Mutating a nanobody against an AsnC/Lrp ligand binding domain

The target is an AsnC/Lrp transcription regulator ligand binding domain-containing protein from Nitrososphaerota.

Target sequence: MEKSSVTYAPPEAAFIMINCEMGYELSVEEELRNITGITEIERTIGNYDIVAKVEVQSVKTLRDIITFKIRRIKEVRSTTTLMCIDSTLPMIAQ

Starting nanobody, numbered sequentially along the chain: DVQLQASGGGSVQAGGSLRLSCVASQNILDLVEMGWYRQVPGSQRERVALIRLNRLTYAGSVEGRFTISRDNAKNSIYLQMNNLKPEDSAVYYCRADYLRTYWGQGTQVTVSS

Folding the sequences together gives this model.
């Protein structure tokens, strides 16, 4: 019943793989937590230091968050974006 | 730069209803979050209702009486306020988050006994 008051719009999501300056992973993680649009943050071992998930409702805003918020964090060396695939496509009548 | 235009305030007797509207200057699906806050003189703005993605959040004091809604085609959100009480009297502000927080101008709601 409550859901009828909001027209559904499919979310756009991406995982952002982040490499930080050595020793700054915790401070970068803290800055990421202050960015509206990031819904998950994990510190990782391997080729990347942090993986963040961005969930918004437009690709434009997803790119803007990456460019103007995430990449503006001083100790972020690089980012790599993996766009999530939406598997909820409707069945085509056959 | 996001501009927000709020309207629909006014005076009503307790038990009455009002509907607030907020029109955004850009596509509201580009905004990360939208919602309504309210403020009485001398207090901080308090959250009333939010839309983020397709999820709605309400302050406990208004749950069941207020309904936030979104019309993507009109670039608008609304706040339907039913069963109004004198303690709902406040200036109501539309808020949007994008790369930063934007506020609309307030609209006064006055509920008389």
């Amino acid at each position: 019943m409550e859901k009828s008051s909001v027209t559904y719009a499919p979310p756009e999501a991406a995982f952002i793989m982040i490499n930080c300056e050595m020793g700054y992973e915790l401070s970068v993680e803290e800055e990421l937590r202050n960015i509206t649009g990031i819904t998950e943050i994990e510190r990782t071992i391997g080729n990347y230091d942090i993986v963040a998930k961005v969930e918004v409702q437009s690709v434009k805003t997803l790119r803007d968050i990456i460019t103007f918020k995430i990449r503006r964090i001083k100790e972020v060396r690089s980012t790599t974006t993996l766009m999530c695939i939406d598997s909820t496509l409707p069945m085509i009548a056959q | 730069d996001v501009q927000l235009q709020a309207s629909g305030g006014g005076s009503v007797q307790a038990g009455g209803s009002l509907r607030l509207s907020c029109v955004a200057s850009q596509n509201i699906l580009d905004l990360v979050e939208m919602g309504w806050y309210r403020q009485v003189p001398g207090s901080q703005r308090e959250r009333v209702a939010l839309i983020r993605l397709n999820r709605l959040t309400y302050a406990g004091s208004v749950e069941g009486r207020f309904t936030i809604s979104r019309d993507n085609a009109k670039n608008s959100i609304y706040l339907q306020m039913n069963n109004l009480k004198p303690e709902d009297s406040a200036v109501y502000y539309c808020r949007a988050d994008y790369l930063r927080t934007y506020w609309g101008q307030g609209t006064q709601v006055t509920v008389s006994s």

All structures and effects on binding are computed estimates, untested by experiment.

Mutant 1. Would the binder lose grip on the target with Asp97→Glu and Arg100→Gln? Result: No, its predicted grip tightens, and this mutant becomes the reference. In CDR3, residue 97 rests against target Thr36 before and after, while residue 100 makes no steady contact in either form. The contacts do not explain the gain.

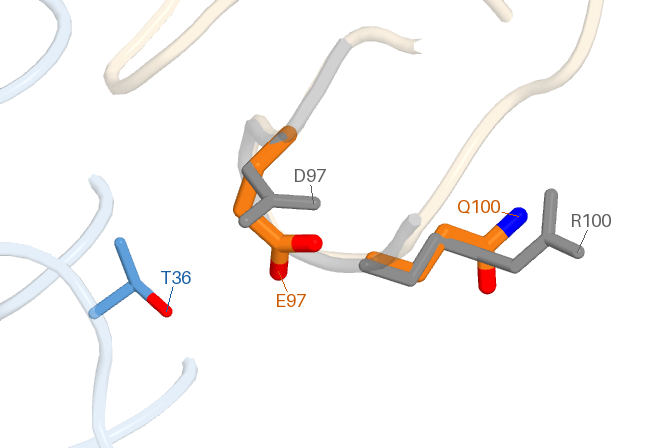
Asp97→Glu and Arg100→Gln with target Thr36; old side chains are gray, new ones orange and target residues blue. Each close-up shows one of several predicted models, with close polar atoms joined by dashes; some don't hold up in repeat predictions, and the text doesn't count them.

Mutant 2. Are Tyr98→Phe and Leu99→Ile worth making? Result: Probably not; predicted binding falls sharply, and the reference stands. Tyr98 hydrogen-bonds to Lys60 and Asp64 on a target helix, while Leu99 lies against that helix's Asp64, Ile65, Phe68 and Lys69. The mutant cannot be placed reliably. Losing the tyrosine hydroxyl or reshaping the leucine could be responsible.

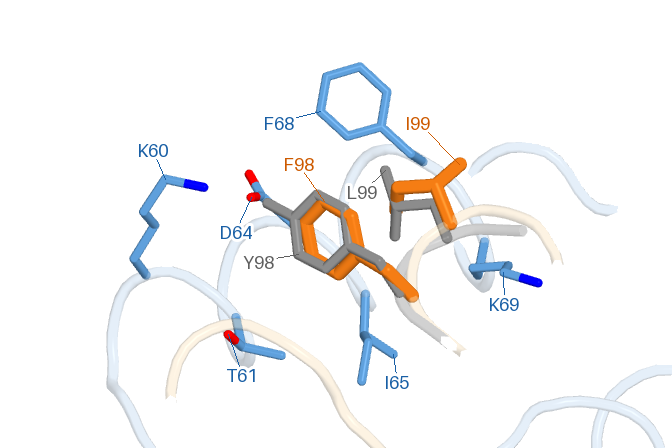
Tyr98→Phe and Leu99→Ile with target Lys60, Asp64, Ile65 and Phe68.

Mutant 3. Do Val32→Phe and Asn54→Phe improve binding, or are they a liability? Result: They are a large predicted liability, so neither is kept. Val32 in CDR1 touches target Thr36, and Asn54 in CDR2 hydrogen-bonds to target Gln57 and the Ala9 backbone. No dependable binding position emerges. Phenylalanine's ring cannot make those bonds and may crowd either site.

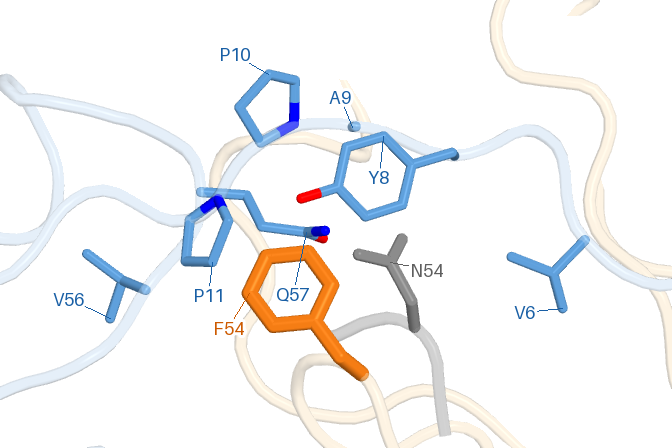
Asn54→Phe, laid onto the earlier design's pose, with target Tyr8, Ala9 and Gln57.

Mutant 4. May I ask whether Tyr98→Arg and Thr101→Val are bad news for binding? Result: No, the prediction is good news, and this is the new reference. Arg98 trades tyrosine's hydrogen bonds for a salt bridge with target Asp64 and a hydrogen bond to Thr61. These plausibly outweigh the like charge of nearby target Lys60. Binder Glu97 also gains a hydrogen bond to target Thr36. Residue 101 makes no steady contact, but an indirect contribution is possible.

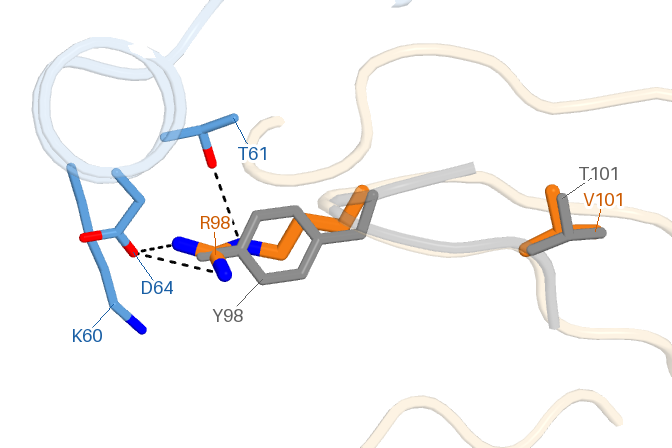
Tyr98→Arg and Thr101→Val with target Lys60, Thr61 and Asp64.

Mutant 5. Would Leu29→Ile and Arg98→Gly loosen the binder's hold? Result: Yes, greatly in the model, so both are dropped. Gly98 has no side chain to reach target Asp64 or Thr61, a likely cost. Ile29 in CDR1 gains a backbone hydrogen bond to target Ser58 but loses leucine's contact with Ala9. Binder Asn54 also loses its bond to target Gln57.

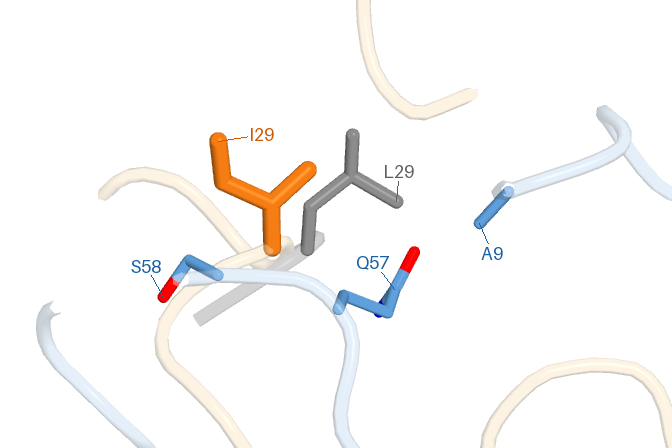
Leu29→Ile with target Ala9, Gln57 and Ser58.

Mutant 6. What about Leu31→Phe and Leu56→Ala: worth it? Result: Probably, yes. A gain in binding is predicted, and the reference takes on both. Residue 31 in CDR1 has no steady contact either way. In CDR2, Leu56 leans on target Glu2, whereas the smaller alanine just grazes Val6. Binder Arg98 now also packs against target Thr61. These small shifts leave the cause unclear.

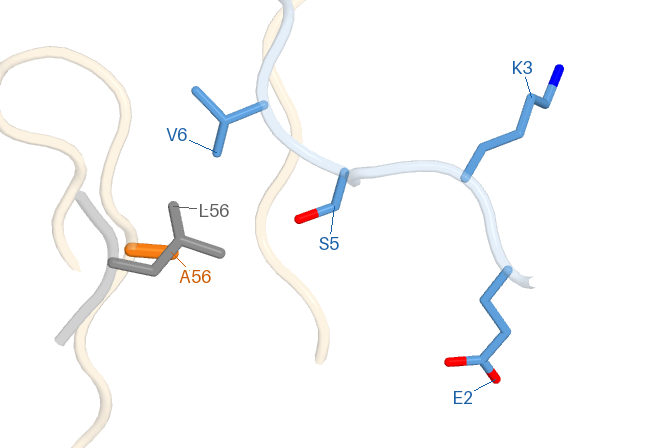
Leu56→Ala with target Glu2, Lys3, Ser5 and Val6.

Mutant 7. Do Leu53→Ile and Asn54→Gln help or hinder? Result: They hinder predicted binding, and the reference is unchanged. Ile53 keeps leucine's contacts with target Glu55, Val56 and Gln57. Gln54 still touches target Tyr8 but loses the hydrogen bonds to Ala9 and Gln57, suggesting that its amide reaches too far. The backbone bond from binder framework Arg70 to target Ser5 also disappears.

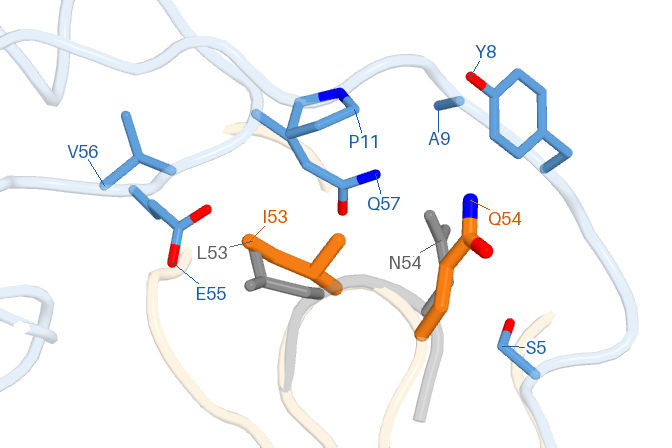
Leu53→Ile and Asn54→Gln with target Tyr8, Ala9, Glu55, Val56 and Gln57.

Mutant 8. Are Leu29→Tyr and Asn54→Gln bad news for the binder? Result: Yes, binding is expected to weaken, so neither stays. Tyr29 keeps contact with target Gln57 but not Ala9. Gln54 again loses asparagine's hydrogen bonds, and binder Arg70 again parts from target Ser5. The same losses beside a different partner mutation cast suspicion on the glutamine.

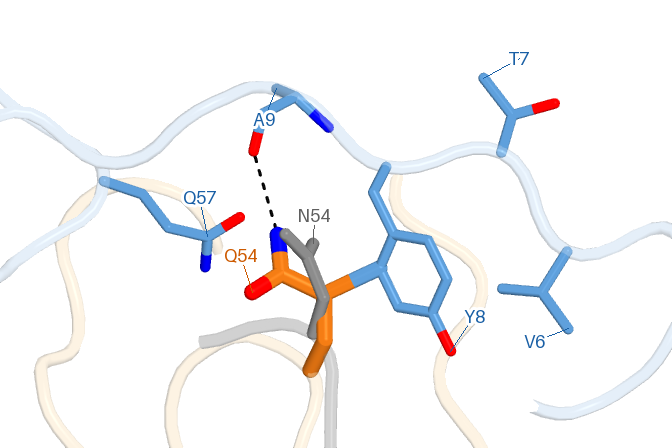
Asn54→Gln with target Tyr8, Ala9 and Gln57.

Mutant 9. With Leu29→Tyr and Asp30→Leu, would the grip slip? Result: Yes, the modeled grip is far looser, and the mutant is set aside. Leu30 keeps the backbone bond to target Thr61 and touches Lys60, but cannot replace aspartate's hydrogen bond to Ser58. Tyr29 exchanges target Ala9 for Ser58. Binder Asn54 and Arg70 both lose their bonds to target Gln57, suggesting that the disturbance spreads beyond CDR1.

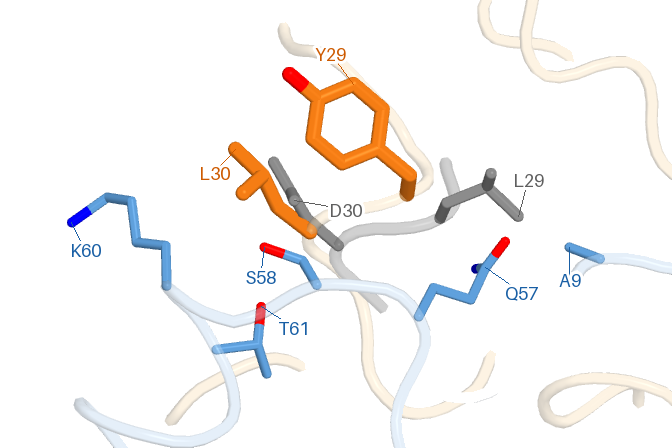
Leu29→Tyr and Asp30→Leu with target Ala9, Gln57, Ser58, Lys60 and Thr61.

Mutant 10. Is it worth trying Asp30→Leu with Leu99→Asn? Result: Probably not; a steep drop in binding is predicted, and the reference holds. Leu30 again forfeits the hydrogen bond to target Ser58. Asn99 retains the backbone bond to target Lys69 but loses the packing against Asp64, Ile65 and Phe68. A polar amide probably suits this largely hydrophobic patch poorly.

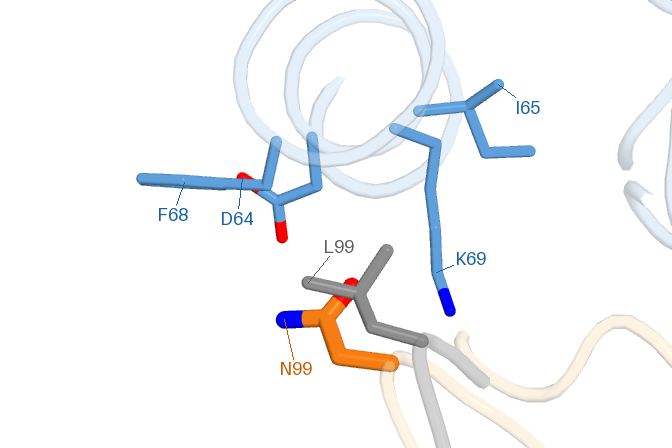
Leu99→Asn with target Asp64, Ile65, Phe68 and Lys69.

Mutant 11. Are Glu33→Asp and Arg98→Tyr an asset or a liability? Result: A liability, by prediction, so the reference remains. Residue 33 in CDR1 only brushes target Thr36 in either form. Tyr98 hydrogen-bonds to target Lys60 and Asp64 but gives up the salt bridge and the Thr61 hydrogen bond. With mutant 4, this suggests a preference for arginine, though neither comparison isolates it.

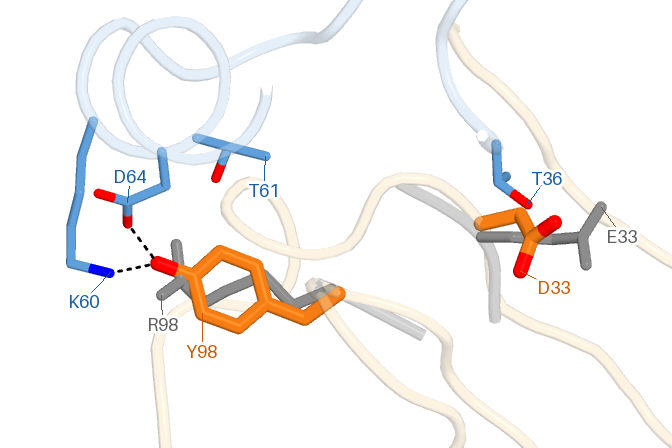
Glu33→Asp and Arg98→Tyr with target Thr36, Lys60, Thr61 and Asp64.

Mutant 12. Might Val32→Thr and Leu53→Asn be bad news for binding? Result: Yes, very bad news in the prediction, and both are discarded. Thr32 keeps target Thr36 but loses Val56. Leu53 lies along target Glu55, Val56 and Gln57, whereas asparagine merely skims Thr39 and Glu55. Both polar replacements withdraw from target Val56, which appears to need nonpolar cover.

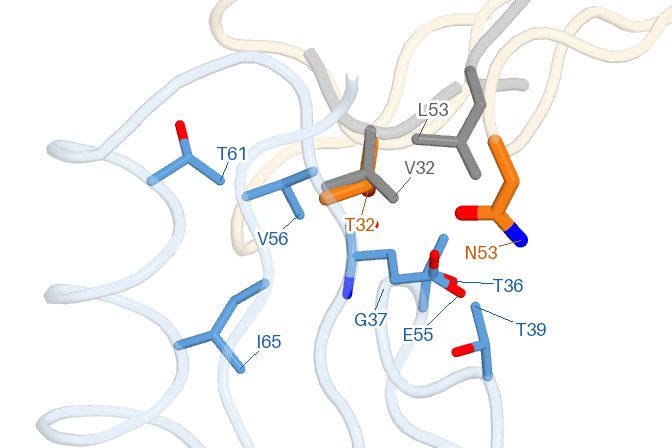
Val32→Thr and Leu53→Asn with target Thr36, Thr39, Glu55 and Val56.

Mutant 13. Would Val32→Gly and Arg98→Lys cost the binder its grip? Result: Yes, the predicted loss is large, and the reference stands. The model settles on no trustworthy arrangement. Glycine removes the side chain touching target Thr36 and Val56. Lysine keeps the charge but may not engage target Thr61 and Asp64 together as arginine does. Either could be the cause.

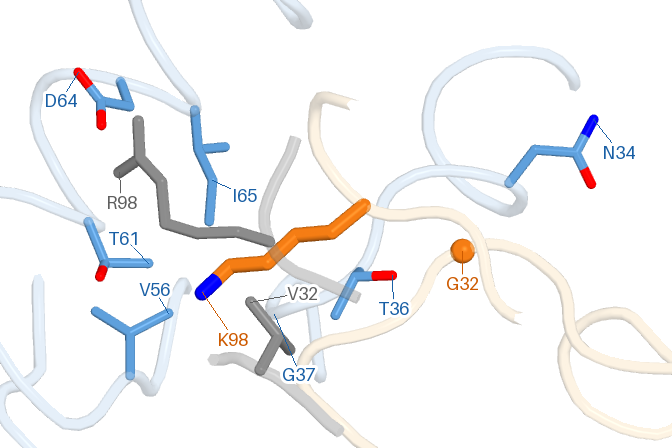
Val32→Gly and Arg98→Lys with target Thr36, Val56, Thr61 and Asp64.

Mutant 14. Would Leu29→Glu and Arg98→Trp be worthwhile? Result: Probably not; computed binding falls a long way, so neither is adopted. Trp98 hydrogen-bonds to target Asp64 but loses the salt bridge and contact with Thr61. Glu29 loses target Ala9, and binder Asp30 and Asn54 lose their side-chain hydrogen bonds. A charge at position 29 may unsettle its neighbors.

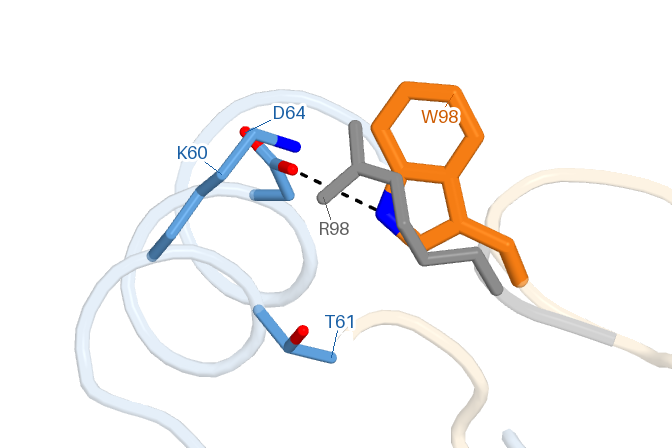
Arg98→Trp with target Lys60, Thr61 and Asp64.

Mutant 15. Do Val32→Ile and Arg52→Pro strengthen binding or undermine it? Result: They are predicted to undermine it severely, and both are dropped. No reliable complex is found. Arg52 scarcely touches target Thr36, but proline could distort the CDR2 backbone just before binder Leu53 and Asn54. Isoleucine might also be too large beside target Thr36 and Val56.

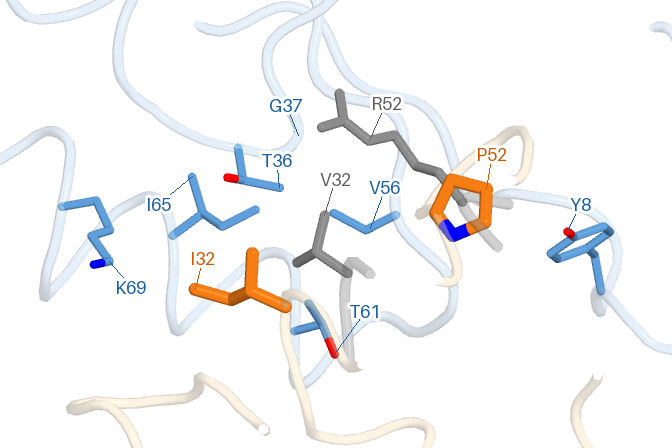
Val32→Ile and Arg52→Pro with target Thr36 and Val56.

Mutant 16. May I ask if Glu97→Asp and Arg98→Gly spell trouble? Result: Yes, much weaker binding is predicted, and the reference is retained. Asp97 preserves the hydrogen bond and packing with target Thr36. Gly98 abandons target Thr61 and Asp64, and binder Leu99 slips off target Ile65. As in mutant 5, the missing arginine is a likely cause.

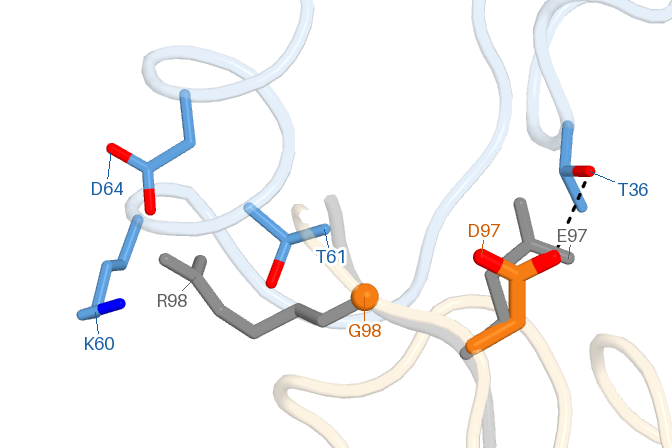
Glu97→Asp and Arg98→Gly with target Thr36, Lys60, Thr61 and Asp64.

Mutant 17. Would the binder hold less tightly with Leu29→Tyr and Leu53→Phe? Result: Yes, far less tightly in the model, so neither is kept. Tyr29 gains a hydrogen bond to the target's Gln57 backbone but loses Ala9. Phe53 keeps leucine's contacts and adds target Pro11. However, binder Asn54 loses its bonds to target Ala9 and Gln57, perhaps displaced by the added bulk.

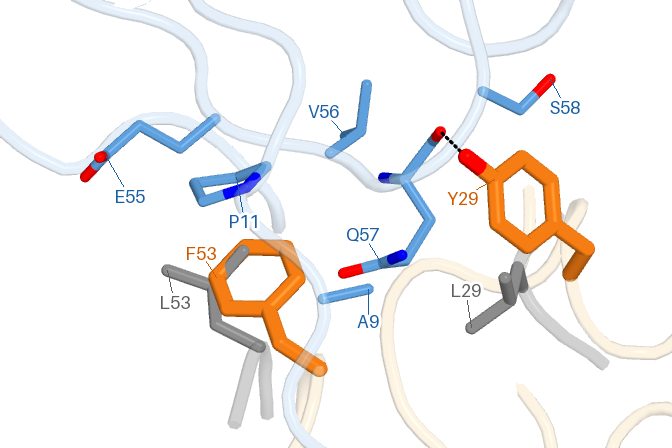
Leu29→Tyr and Leu53→Phe with target Ala9, Pro11, Glu55, Val56, Gln57 and Ser58.

Mutant 18. How about Leu53→Asp and Arg98→Gln: worth it? Result: Probably not; predicted binding drops heavily, and the reference stays. The mutant's placement is uncertain. Aspartate would put a negative charge near target Glu55 and nonpolar Val56, while neutral glutamine cannot form the salt bridge with target Asp64. Both may contribute.

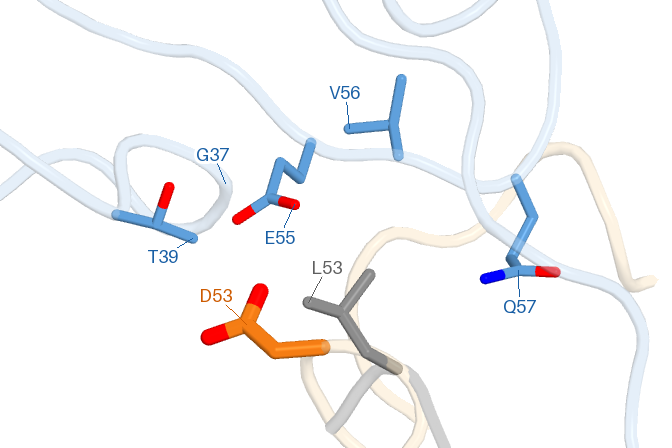
Leu53→Asp with target Glu55, Val56 and Gln57.

The best design is mutant 6, which carries Leu31→Phe, Leu56→Ala, Asp97→Glu, Tyr98→Arg, Arg100→Gln and Thr101→Val. Its interface is modeled with confidence, and it is predicted to bind far better than the starting nanobody.

Final sequence: DVQLQASGGGSVQAGGSLRLSCVASQNILDFVEMGWYRQVPGSQRERVALIRLNRATYAGSVEGRFTISRDNAKNSIYLQMNNLKPEDSAVYYCRAERLQVYWGQGTQVTVSS

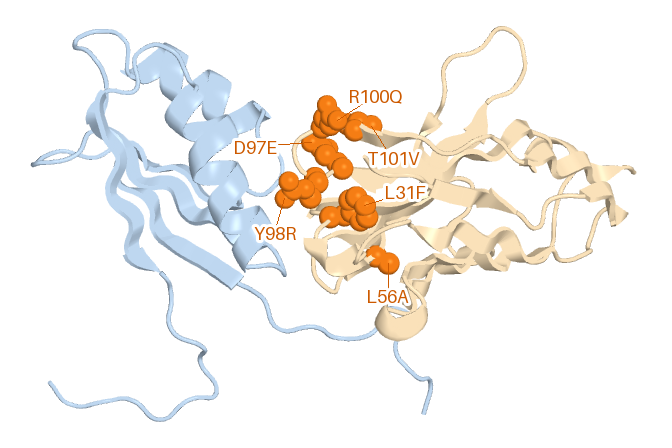
The final complex, with the target pale blue, the binder pale orange and side chains that differ from the start as orange spheres.

What does this target want from a binder? Because the mutations come in pairs, single-position preferences are inferences. At the target's helix, the predictions favor arginine at binder position 98, engaging Thr61 and Asp64, and leucine at 99, covering Ile65 and Phe68. Glutamate at binder position 97 supplies a hydrogen bond to target Thr36.

Around target Val56 and Gln57, they favor modestly sized nonpolar side chains: the binder's Leu29, Val32 and Leu53. Short polar side chains add hydrogen bonds, from binder Asp30 to target Ser58 and from binder Asn54 to target Ala9 and Gln57. Binder framework residues 68 to 70, never mutated here, hold the target's Ser5 to Thr7 stretch, partly through backbone bonds.

The predictions argue against polar groups at binder positions 32, 53 and 99, aromatic bulk at 29, 32 and 53, a longer side chain at 54, leucine at 30 and loss of the arginine at 98. Extra contacts elsewhere do not appear to compensate for disturbing these.